Researcher: The target is LptA, the periplasmic lipopolysaccharide transport protein, from an unclassified gammaproteobacterium: MSTAEDQVFKYLLFGLLFPVKGSGLESDQWQPIRIQADSAEIIEERGLSIYKGDVSIVQGSLQINAETVEIKSEDRKILEVLALSNVGSKKLARFRQTLSNDGEEIFAEAKKISYMVQEGHLTLNGQAKLEQREDIFSGEMLFYDINRGSVNLESGSPKGRINMTISPKEKL

The starting design is a 72-residue minibinder: DREAFFRRIRESFRRAYEANKREIRDDPRPLFKLALEQYNRVTENASEEEAREVVDFLWDLYLEFFRELRRE

Folding the sequences together gives this model.
Amino acid sequence: MSTAEDQVFKYLLFGLLFPVKGSGLESDQWQPIRIQADSAEIIEERGLSIYKGDVSIVQGSLQINAETVEIKSEDRKILEVLALSNVGSKKLARFRQTLSNDGEEIFAEAKKISYMVQEGHLTLNGQAKLEQREDIFSGEMLFYDINRGSVNLESGSPKGRINMTISPKEKL
Amino acid sequence: DREAFFRRIRESFRRAYEANKREIRDDPRPLFKLALEQYNRVTENASEEEAREVVDFLWDLYLEFFRELRRE
């Protein structure tokens, strides 16, 4: 049992005593939330807020833009963000965030975007597109797990083709 | 009947959810995959507009069941 092994064990225990964590860029959740919209309806007893009209939400590196955004909260925590485009509009809902690793950024757009904040889960519906580094994924429905960096792209054929552009890992 | 059509999709999705509930308790990826499988099955011969309507319905259904799972 070497001193090096004791140091590793010590650091693991030390890390557990400092519960500073987050699913995205760690500092984002400590930043103030700035919301801009033309109108807002707040239903406090349901923890529901509905924002309409060129909505912009910013919290640190997290950015969400949509025609309508619905926010569900519980115990002063945001649980869900639902970003919606108007029916028939060409203007899609958008999501952007810098991830914890190396400042890597994700960008997503779709007719509808659901963000399950606590779980770090992002789901996209309608003209869905997700960009991460140089990888581009598109389809009718997409799922992305921010914590695992995994994408589930099984959308239907022949109506929902999956398109992928994957940058080579090592120089390619 | 359009209403009956979507009701049958919901019933099928409910059955699949109940059959796989243990595996999807804390991980929605199997639930999302079920929604995609229902989409592929239902829209095999559908028009572009019909398929889009089914996508919207299944996406809403996925969110509904995810919220149900989270409450448990």

Where do they meet?

Modeller: The binder's second and third helices lie across a site made mostly of β-strands. There the target offers nonpolar side chains such as Leu82, Met141 and Phe143, polar Thr123 and Asn125, and charged Glu80, Lys111, Lys112 and Glu140. Every structure and binding outcome here is computed, and none is measured.

Researcher: Would you keep the Arg52Phe/Asp60Tyr variant or drop it?

Modeller: Drop it; predicted binding suffers. Binder Arg52 starts in a salt bridge with target Glu140, though close to the like-charged Lys111, and binder Asp60 has no steady partner. With aromatic rings at both positions, the variant has no reliable placement on the target, so its contacts can't tell us why.

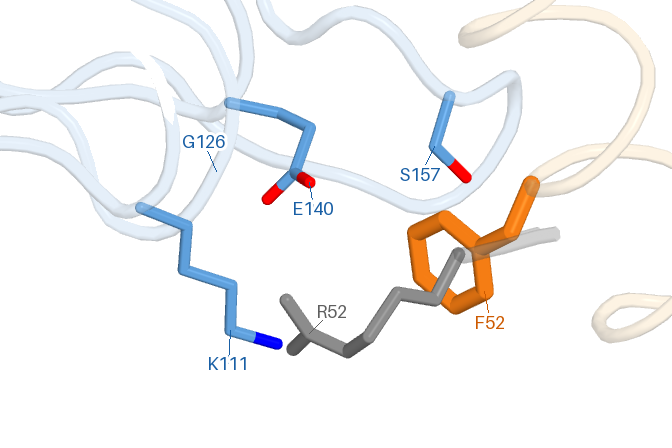
Arg52Phe near target Lys111 and Glu140, with the old side chain gray, the new one orange and target residues blue. Dashes in these pictures mark polar contacts in a single prediction; only those that persist from model to model count as bonds in the text.

Researcher: Does Ala51Glu/Val55Glu compromise recognition of the target?

Modeller: Yes, it is predicted to. Binder Ala51 has no regular contact, while Val55 rests against target Met141. The new complex is uncertain, but a carboxylate may be unwelcome between that methionine and the acidic target Glu140.

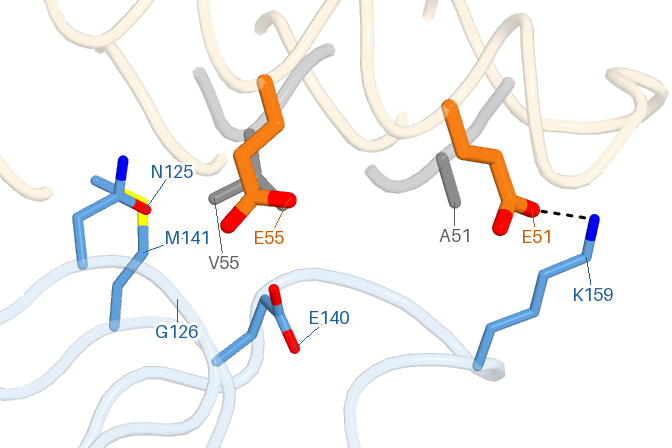
Val55Glu and Ala51Glu with target Asn125, Glu140, Met141 and Lys159.

Researcher: How does Pro28Met/Arg67His compare with the current lead?

Modeller: It probably underperforms the lead, which is still the starting design. Binder Pro28 lies against target His121, and Arg67 pairs with target Glu80. Histidine is shorter and mostly neutral, so it may forfeit that pairing, though no trustworthy pose emerges to show it.

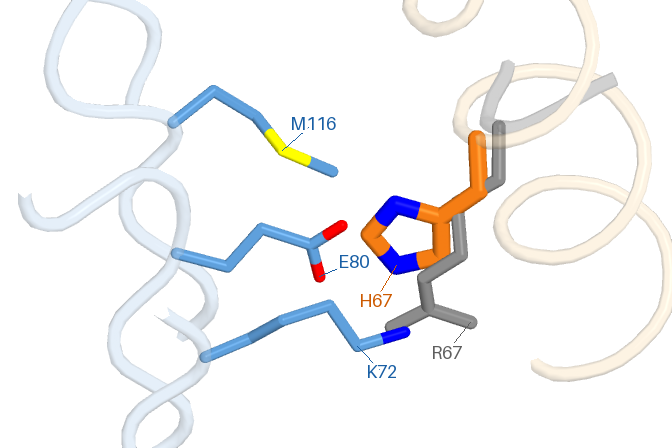
Arg67His, laid onto the earlier design's pose, with target Lys72, Glu80 and Met116.

Researcher: Keep or drop Pro28His/Trp59Tyr?

Modeller: Drop it; binding is expected to weaken. Besides replacing the proline next to target His121, it changes binder Trp59, which covers the middle of the site, including target Leu82, Lys112, Ser114, Asn125 and Met141. The variant's position is unresolved, and neither edit can be singled out.

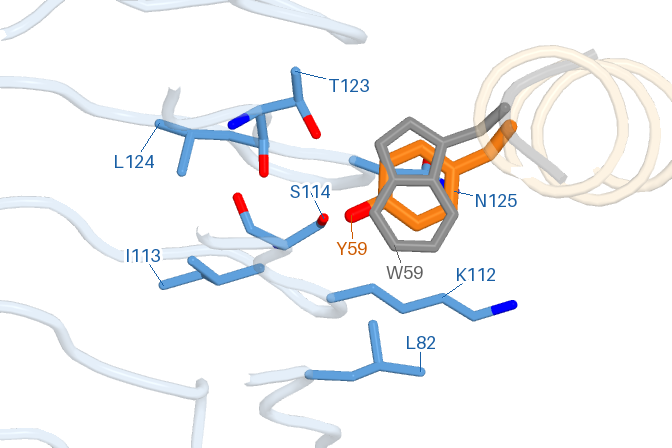
Trp59Tyr, laid onto the earlier design's pose, with target Leu82, Lys112, Ser114 and Asn125.

Researcher: Does recognition suffer with Asp56Ser/Trp59Phe?

Modeller: Yes, in the prediction it does. Binder Asp56 forms a salt bridge with target Lys112 and a hydrogen bond to Asn125. This variant removes that charge and shrinks the central ring together, and finds no dependable binding position. That says little about either edit alone.

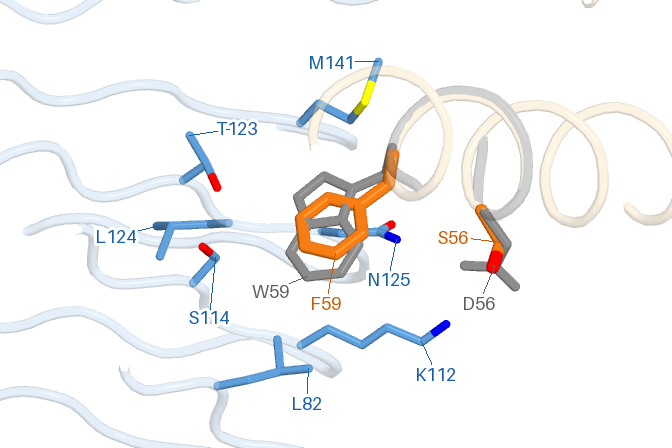
Trp59Phe and Asp56Ser, laid onto the earlier design's pose, with target Lys112, Thr123 and Asn125.

Researcher: Evaluate Glu48Tyr/Arg52Lys against the current lead.

Modeller: It probably falls short. Binder Glu48 only grazes target Lys159, and lysine at 52 retains a positive charge near both target Glu140 and Lys111. The modelled complex is too uncertain to explain the decline.

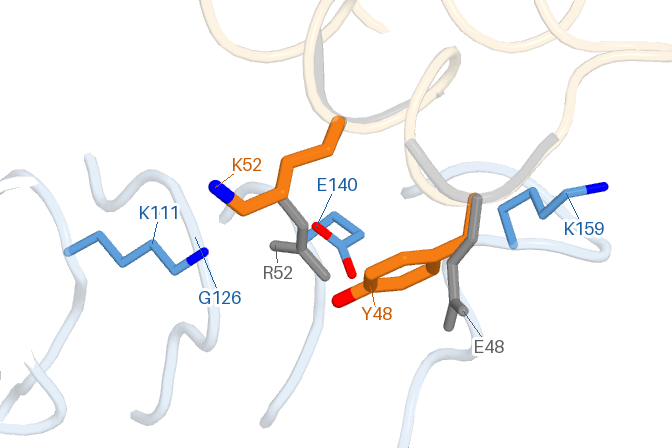
Glu48Tyr and Arg52Lys, laid onto the earlier design's pose, with target Lys111, Glu140 and Lys159.

Researcher: Would you keep Arg52Glu/Val55Gly?

Modeller: Keep it; predicted binding improves greatly, and it becomes the current lead. Binder Glu52 forms a salt bridge with target Lys111, where arginine had faced a like charge. Gly55 gives up valine's packing and just skims target Asn125 and Met141. Meanwhile, binder Lys33 reaches target Glu154, and binder Tyr39 meets target Glu140. The charge reversal plausibly helps, and glycine may let the helix sit closer, but the edits share the credit.

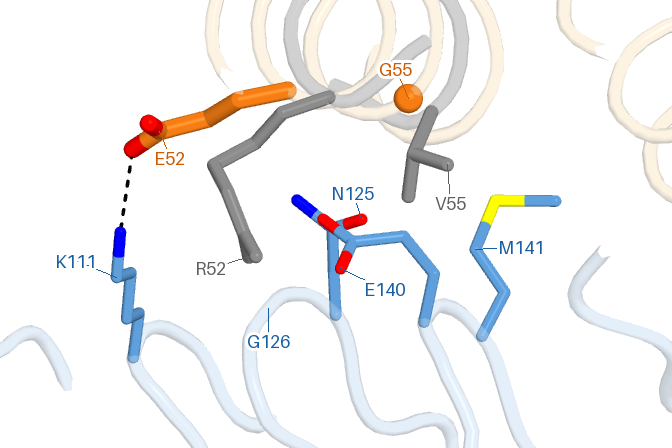
Arg52Glu and Val55Gly with target Lys111, Asn125, Glu140 and Met141.

Researcher: Does Pro28Leu/Arg70Ser compromise recognition?

Modeller: Yes, severely, according to the prediction. In the lead, binder Pro28 touches target His121, while Arg70 lies against target Leu79 and forms salt bridges with Glu80 and Glu119. Serine has neither that reach nor that charge, a possible cause, although the variant can't be placed with confidence.

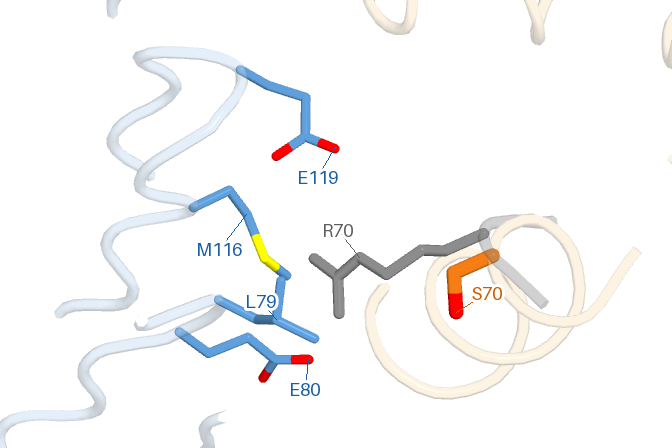
Arg70Ser, laid onto the earlier design's pose, with target Leu79, Glu80 and Glu119.

Researcher: How does Trp59Phe alone measure up to the current lead?

Modeller: It probably outperforms it, and takes over as lead. Phenylalanine stays against target Leu82, Lys112, Ser114 and Asn125, trades a hydrogen bond to Thr123 for packing, and leaves Ile113 and Met141. Binder Asp60 gains a salt bridge with target Lys112 and binder Leu63 reaches target Leu82, though binder Lys33 loses target Glu154. The smaller ring may let its neighbours settle in. The same edit fared worse alongside Asp56Ser in the starting design, so context seems to matter.

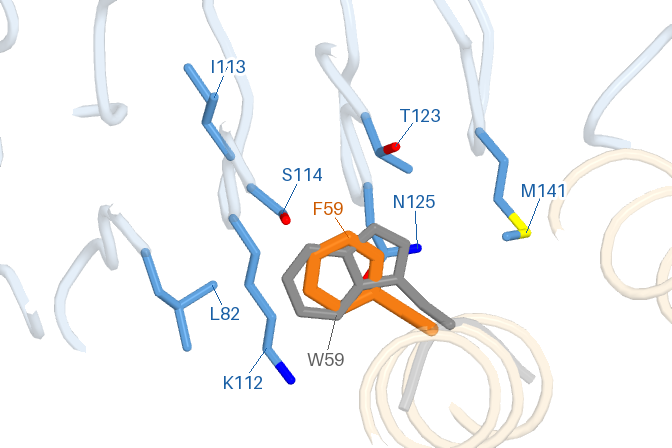
Trp59Phe with target Leu82, Lys112, Ser114, Thr123 and Asn125.

Researcher: Is Asp60Glu/Tyr62Lys one to keep or drop?

Modeller: Drop it; predicted binding falls sharply. Binder Glu60 hardly reaches target Lys112, so aspartate's salt bridge is gone despite the conserved charge. Binder Lys62 still touches target Thr123, as tyrosine did, but binder Phe59 loses that threonine. Side-chain length at 60 and a ring at 62 may both matter.

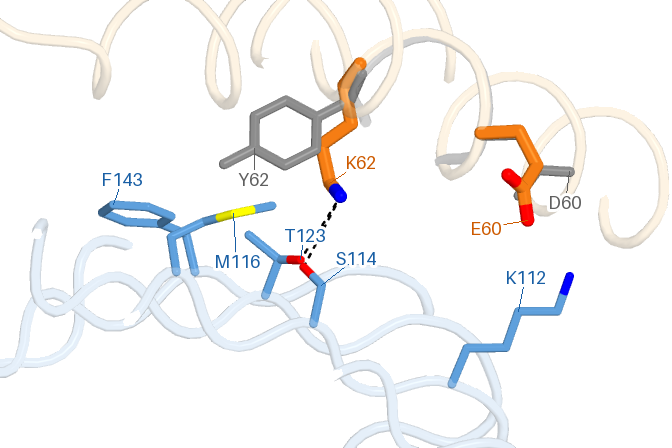
Tyr62Lys and Asp60Glu with target Lys112, Ser114 and Thr123.

Researcher: Is recognition compromised by Leu36Met/Ala46Val?

Modeller: No, predicted recognition is about the same, and the lead stands. Binder Met36 keeps leucine's contact with target Met141 but not Glu154, and binder Phe59 slips off target Leu82. Binder position 46, in a loop, has no steady target contact with either side chain. Both edits preserve nonpolar character, which may be why they are tolerated.

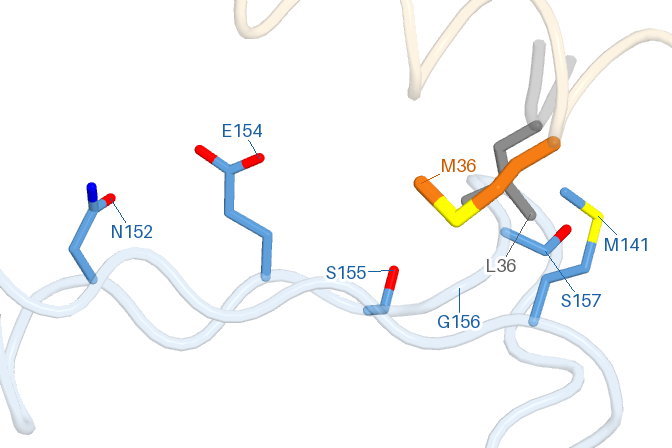
Leu36Met with target Met141, Glu154 and Gly156.

Researcher: Evaluate Gly55Thr/Asp56Thr against the lead.

Modeller: It probably underperforms by a wide margin. In the lead, binder Gly55 and Asp56 only brush the target around Asn125, Met141 and Lys112. No convincing pose emerges for the variant. Adjacent β-branched threonines could crowd this spot or strain the helix, but that is inference.

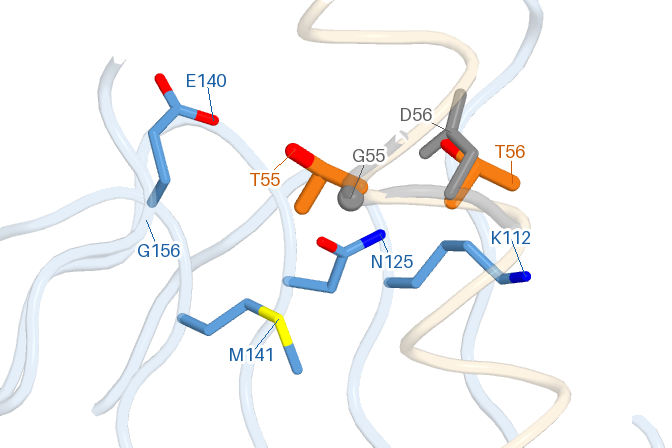
Gly55Thr and Asp56Thr with target Lys112, Asn125 and Met141.

Researcher: Would you keep or drop Pro30Glu/Phe66Tyr?

Modeller: Keep it; predicted binding improves, making this the current lead. Binder Tyr66 retains phenylalanine's packing against target Met116 and Glu119, and adds contact and a hydrogen bond with His121. Binder Arg70 gains a salt bridge to target Glu119, while binder Phe59 and Leu63 lose target Leu82, and binder Arg29 leaves target Arg148. The new hydroxyl is an appealing explanation, but Glu30, though it has no steady target contact, may suit the binder's helix better than proline.

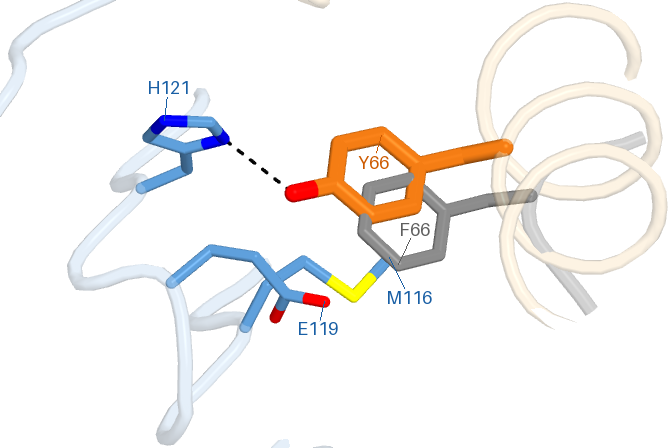
Phe66Tyr with target Met116, Glu119 and His121.

Researcher: Does Thr43Ser/Arg70His harm recognition?

Modeller: Yes, predicted recognition declines. Binder position 43 has no lasting contact before or after. His70 touches and hydrogen-bonds to target Glu119, but lacks arginine's salt bridges to it and Glu80. Binder Arg67 also stops lying against Glu80, although Leu63 regains target Leu82. As with Ser70, a long cationic side chain seems to be missed here.

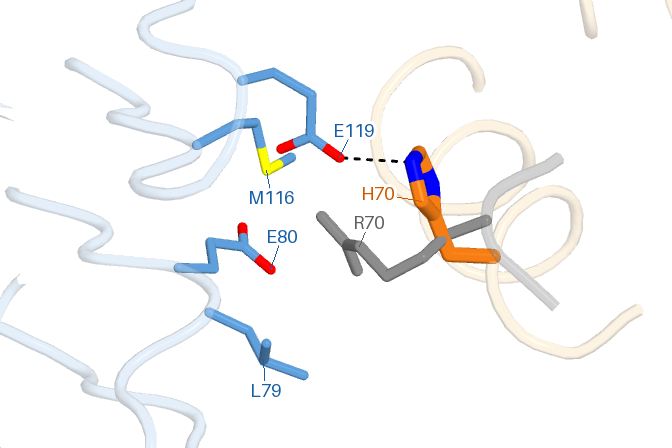
Arg70His with target Leu79, Glu80 and Glu119.

Researcher: Where does Phe59Tyr/Tyr62Arg stand relative to the lead?

Modeller: Probably far below it. Binder Tyr59 adds a hydrogen bond to the backbone of target Ile113 but loses the packing against Thr123. Binder Arg62 still touches Thr123, with its hydrogen bond moving from there to target Ser114, and binder Leu63 regains target Leu82. New hydrogen bonds apparently don't make up for disturbing the rings around Thr123. This echoes the Tyr59 and Lys62 variants, though none isolates either position.

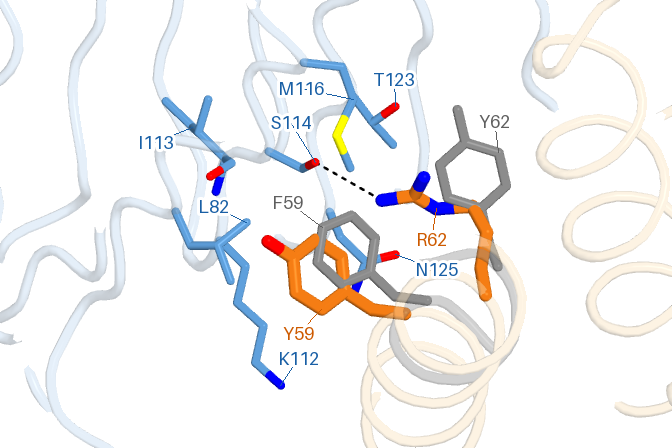
Phe59Tyr and Tyr62Arg with target Ile113, Ser114 and Thr123.

Researcher: Keep or drop Pro28Ile?

Modeller: Either way; predicted binding hardly shifts, so the lead keeps proline. Binder Ile28 maintains the contact with target His121 and adds Phe143, while binder Leu63 picks up target Ser114. Proline therefore looks dispensable, and the earlier setbacks involving position 28 may owe more to their partner edits.

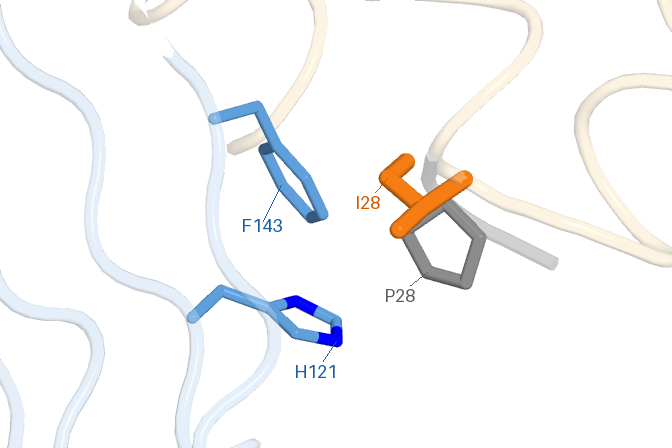
Pro28Ile with target His121 and Phe143.

Researcher: Does Leu36Val/Asp56Ser compromise recognition?

Modeller: No, predicted recognition improves, and this becomes the current lead. Binder Val36 touches target Glu154 as well as Met141. Binder Asp56 had hydrogen-bonded to target Asn125 while close to the like-charged Glu140; serine bonds to Lys112 instead. Binder Phe59 gains target Leu124, and binder Leu63 regains target Leu82. In exchange, binder Tyr62 loses its hydrogen bond to target Thr123, Arg67 its packing against Glu80, and Arg70 its salt bridge to Glu119. Less bulk and less repulsion may both help. Ser56 with Phe59 fared worse in the starting design, so the benefit probably depends on the other edits.

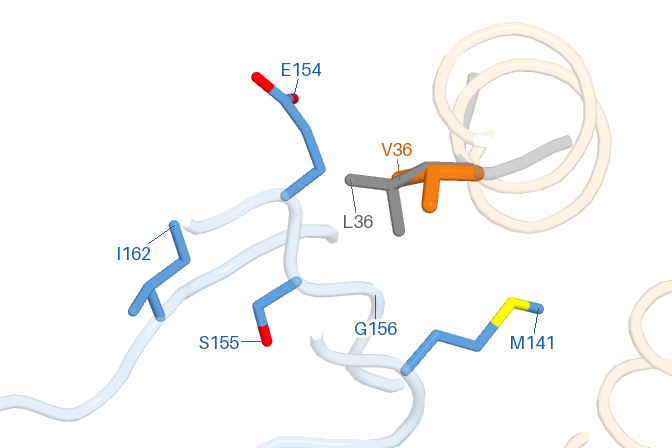
Leu36Val with target Met141, Glu154 and Gly156.

Researcher: Evaluate Val36Tyr/Gly55Met against the current lead.

Modeller: It probably does much worse. Binder Tyr36 leaves target Met141 for the Glu154 to Gly156 loop, hydrogen-bonding to the Ser155 backbone. Binder Met55 presses against Met141, which glycine only skimmed. Binder Phe59 trades target Leu124 for Met141, Tyr39 loses Met141, and Tyr62 recovers its bond to target Thr123. Binder Arg29 loses a hydrogen bond to target Asn152 and nears the like-charged Arg148. The added bulk seems to shift both helices into a poorer fit.

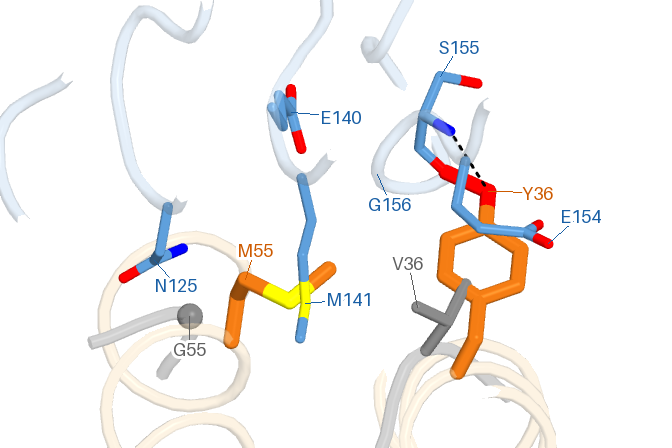
Val36Tyr and Gly55Met with target Met141, Glu154, Ser155 and Gly156.

Researcher: Which design comes out best overall?

Modeller: The one carrying Pro30Glu/Leu36Val/Arg52Glu/Val55Gly/Asp56Ser/Trp59Phe/Phe66Tyr. It has a confidently modelled interface and is predicted to bind far better than the start: DREAFFRRIRESFRRAYEANKREIRDDPRELFKLAVEQYNRVTENASEEEAEEVGSFLFDLYLEFYRELRRE

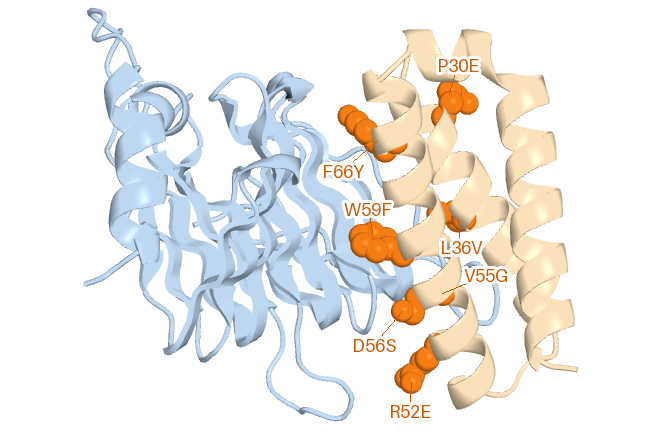
The whole final complex, with the target pale blue, the binder pale orange and side chains that differ from the start as orange spheres.

Researcher: What does this target want from a binder?

Modeller: The predictions favor an aromatic centre: binder Phe59 over target Lys112, Ser114 and Thr123 to Asn125, Tyr62 against Thr123, and the unedited Phe32 over Met141 to Phe143. Around it, binder Tyr39 covers target Glu140 and Met141, Leu63 meets Leu82, and Tyr66 hydrogen-bonds to His121. They favor compact side chains nearby, with a modest aliphatic one at binder position 36, glycine at 55 and, in this setting, serine at 56.

Favored charges complement the target's: binder Glu52 and Asp60 for target Lys111 and Lys112, and arginines at 67 and 70 toward the region around target Glu80. The predictions disfavor variants with a large ring at 36, added bulk at 55, tyrosine at 59, a longer acid at 60, a positive charge at 62, or shorter replacements for those arginines. Most of these edits come in pairs, so each individual preference remains an inference.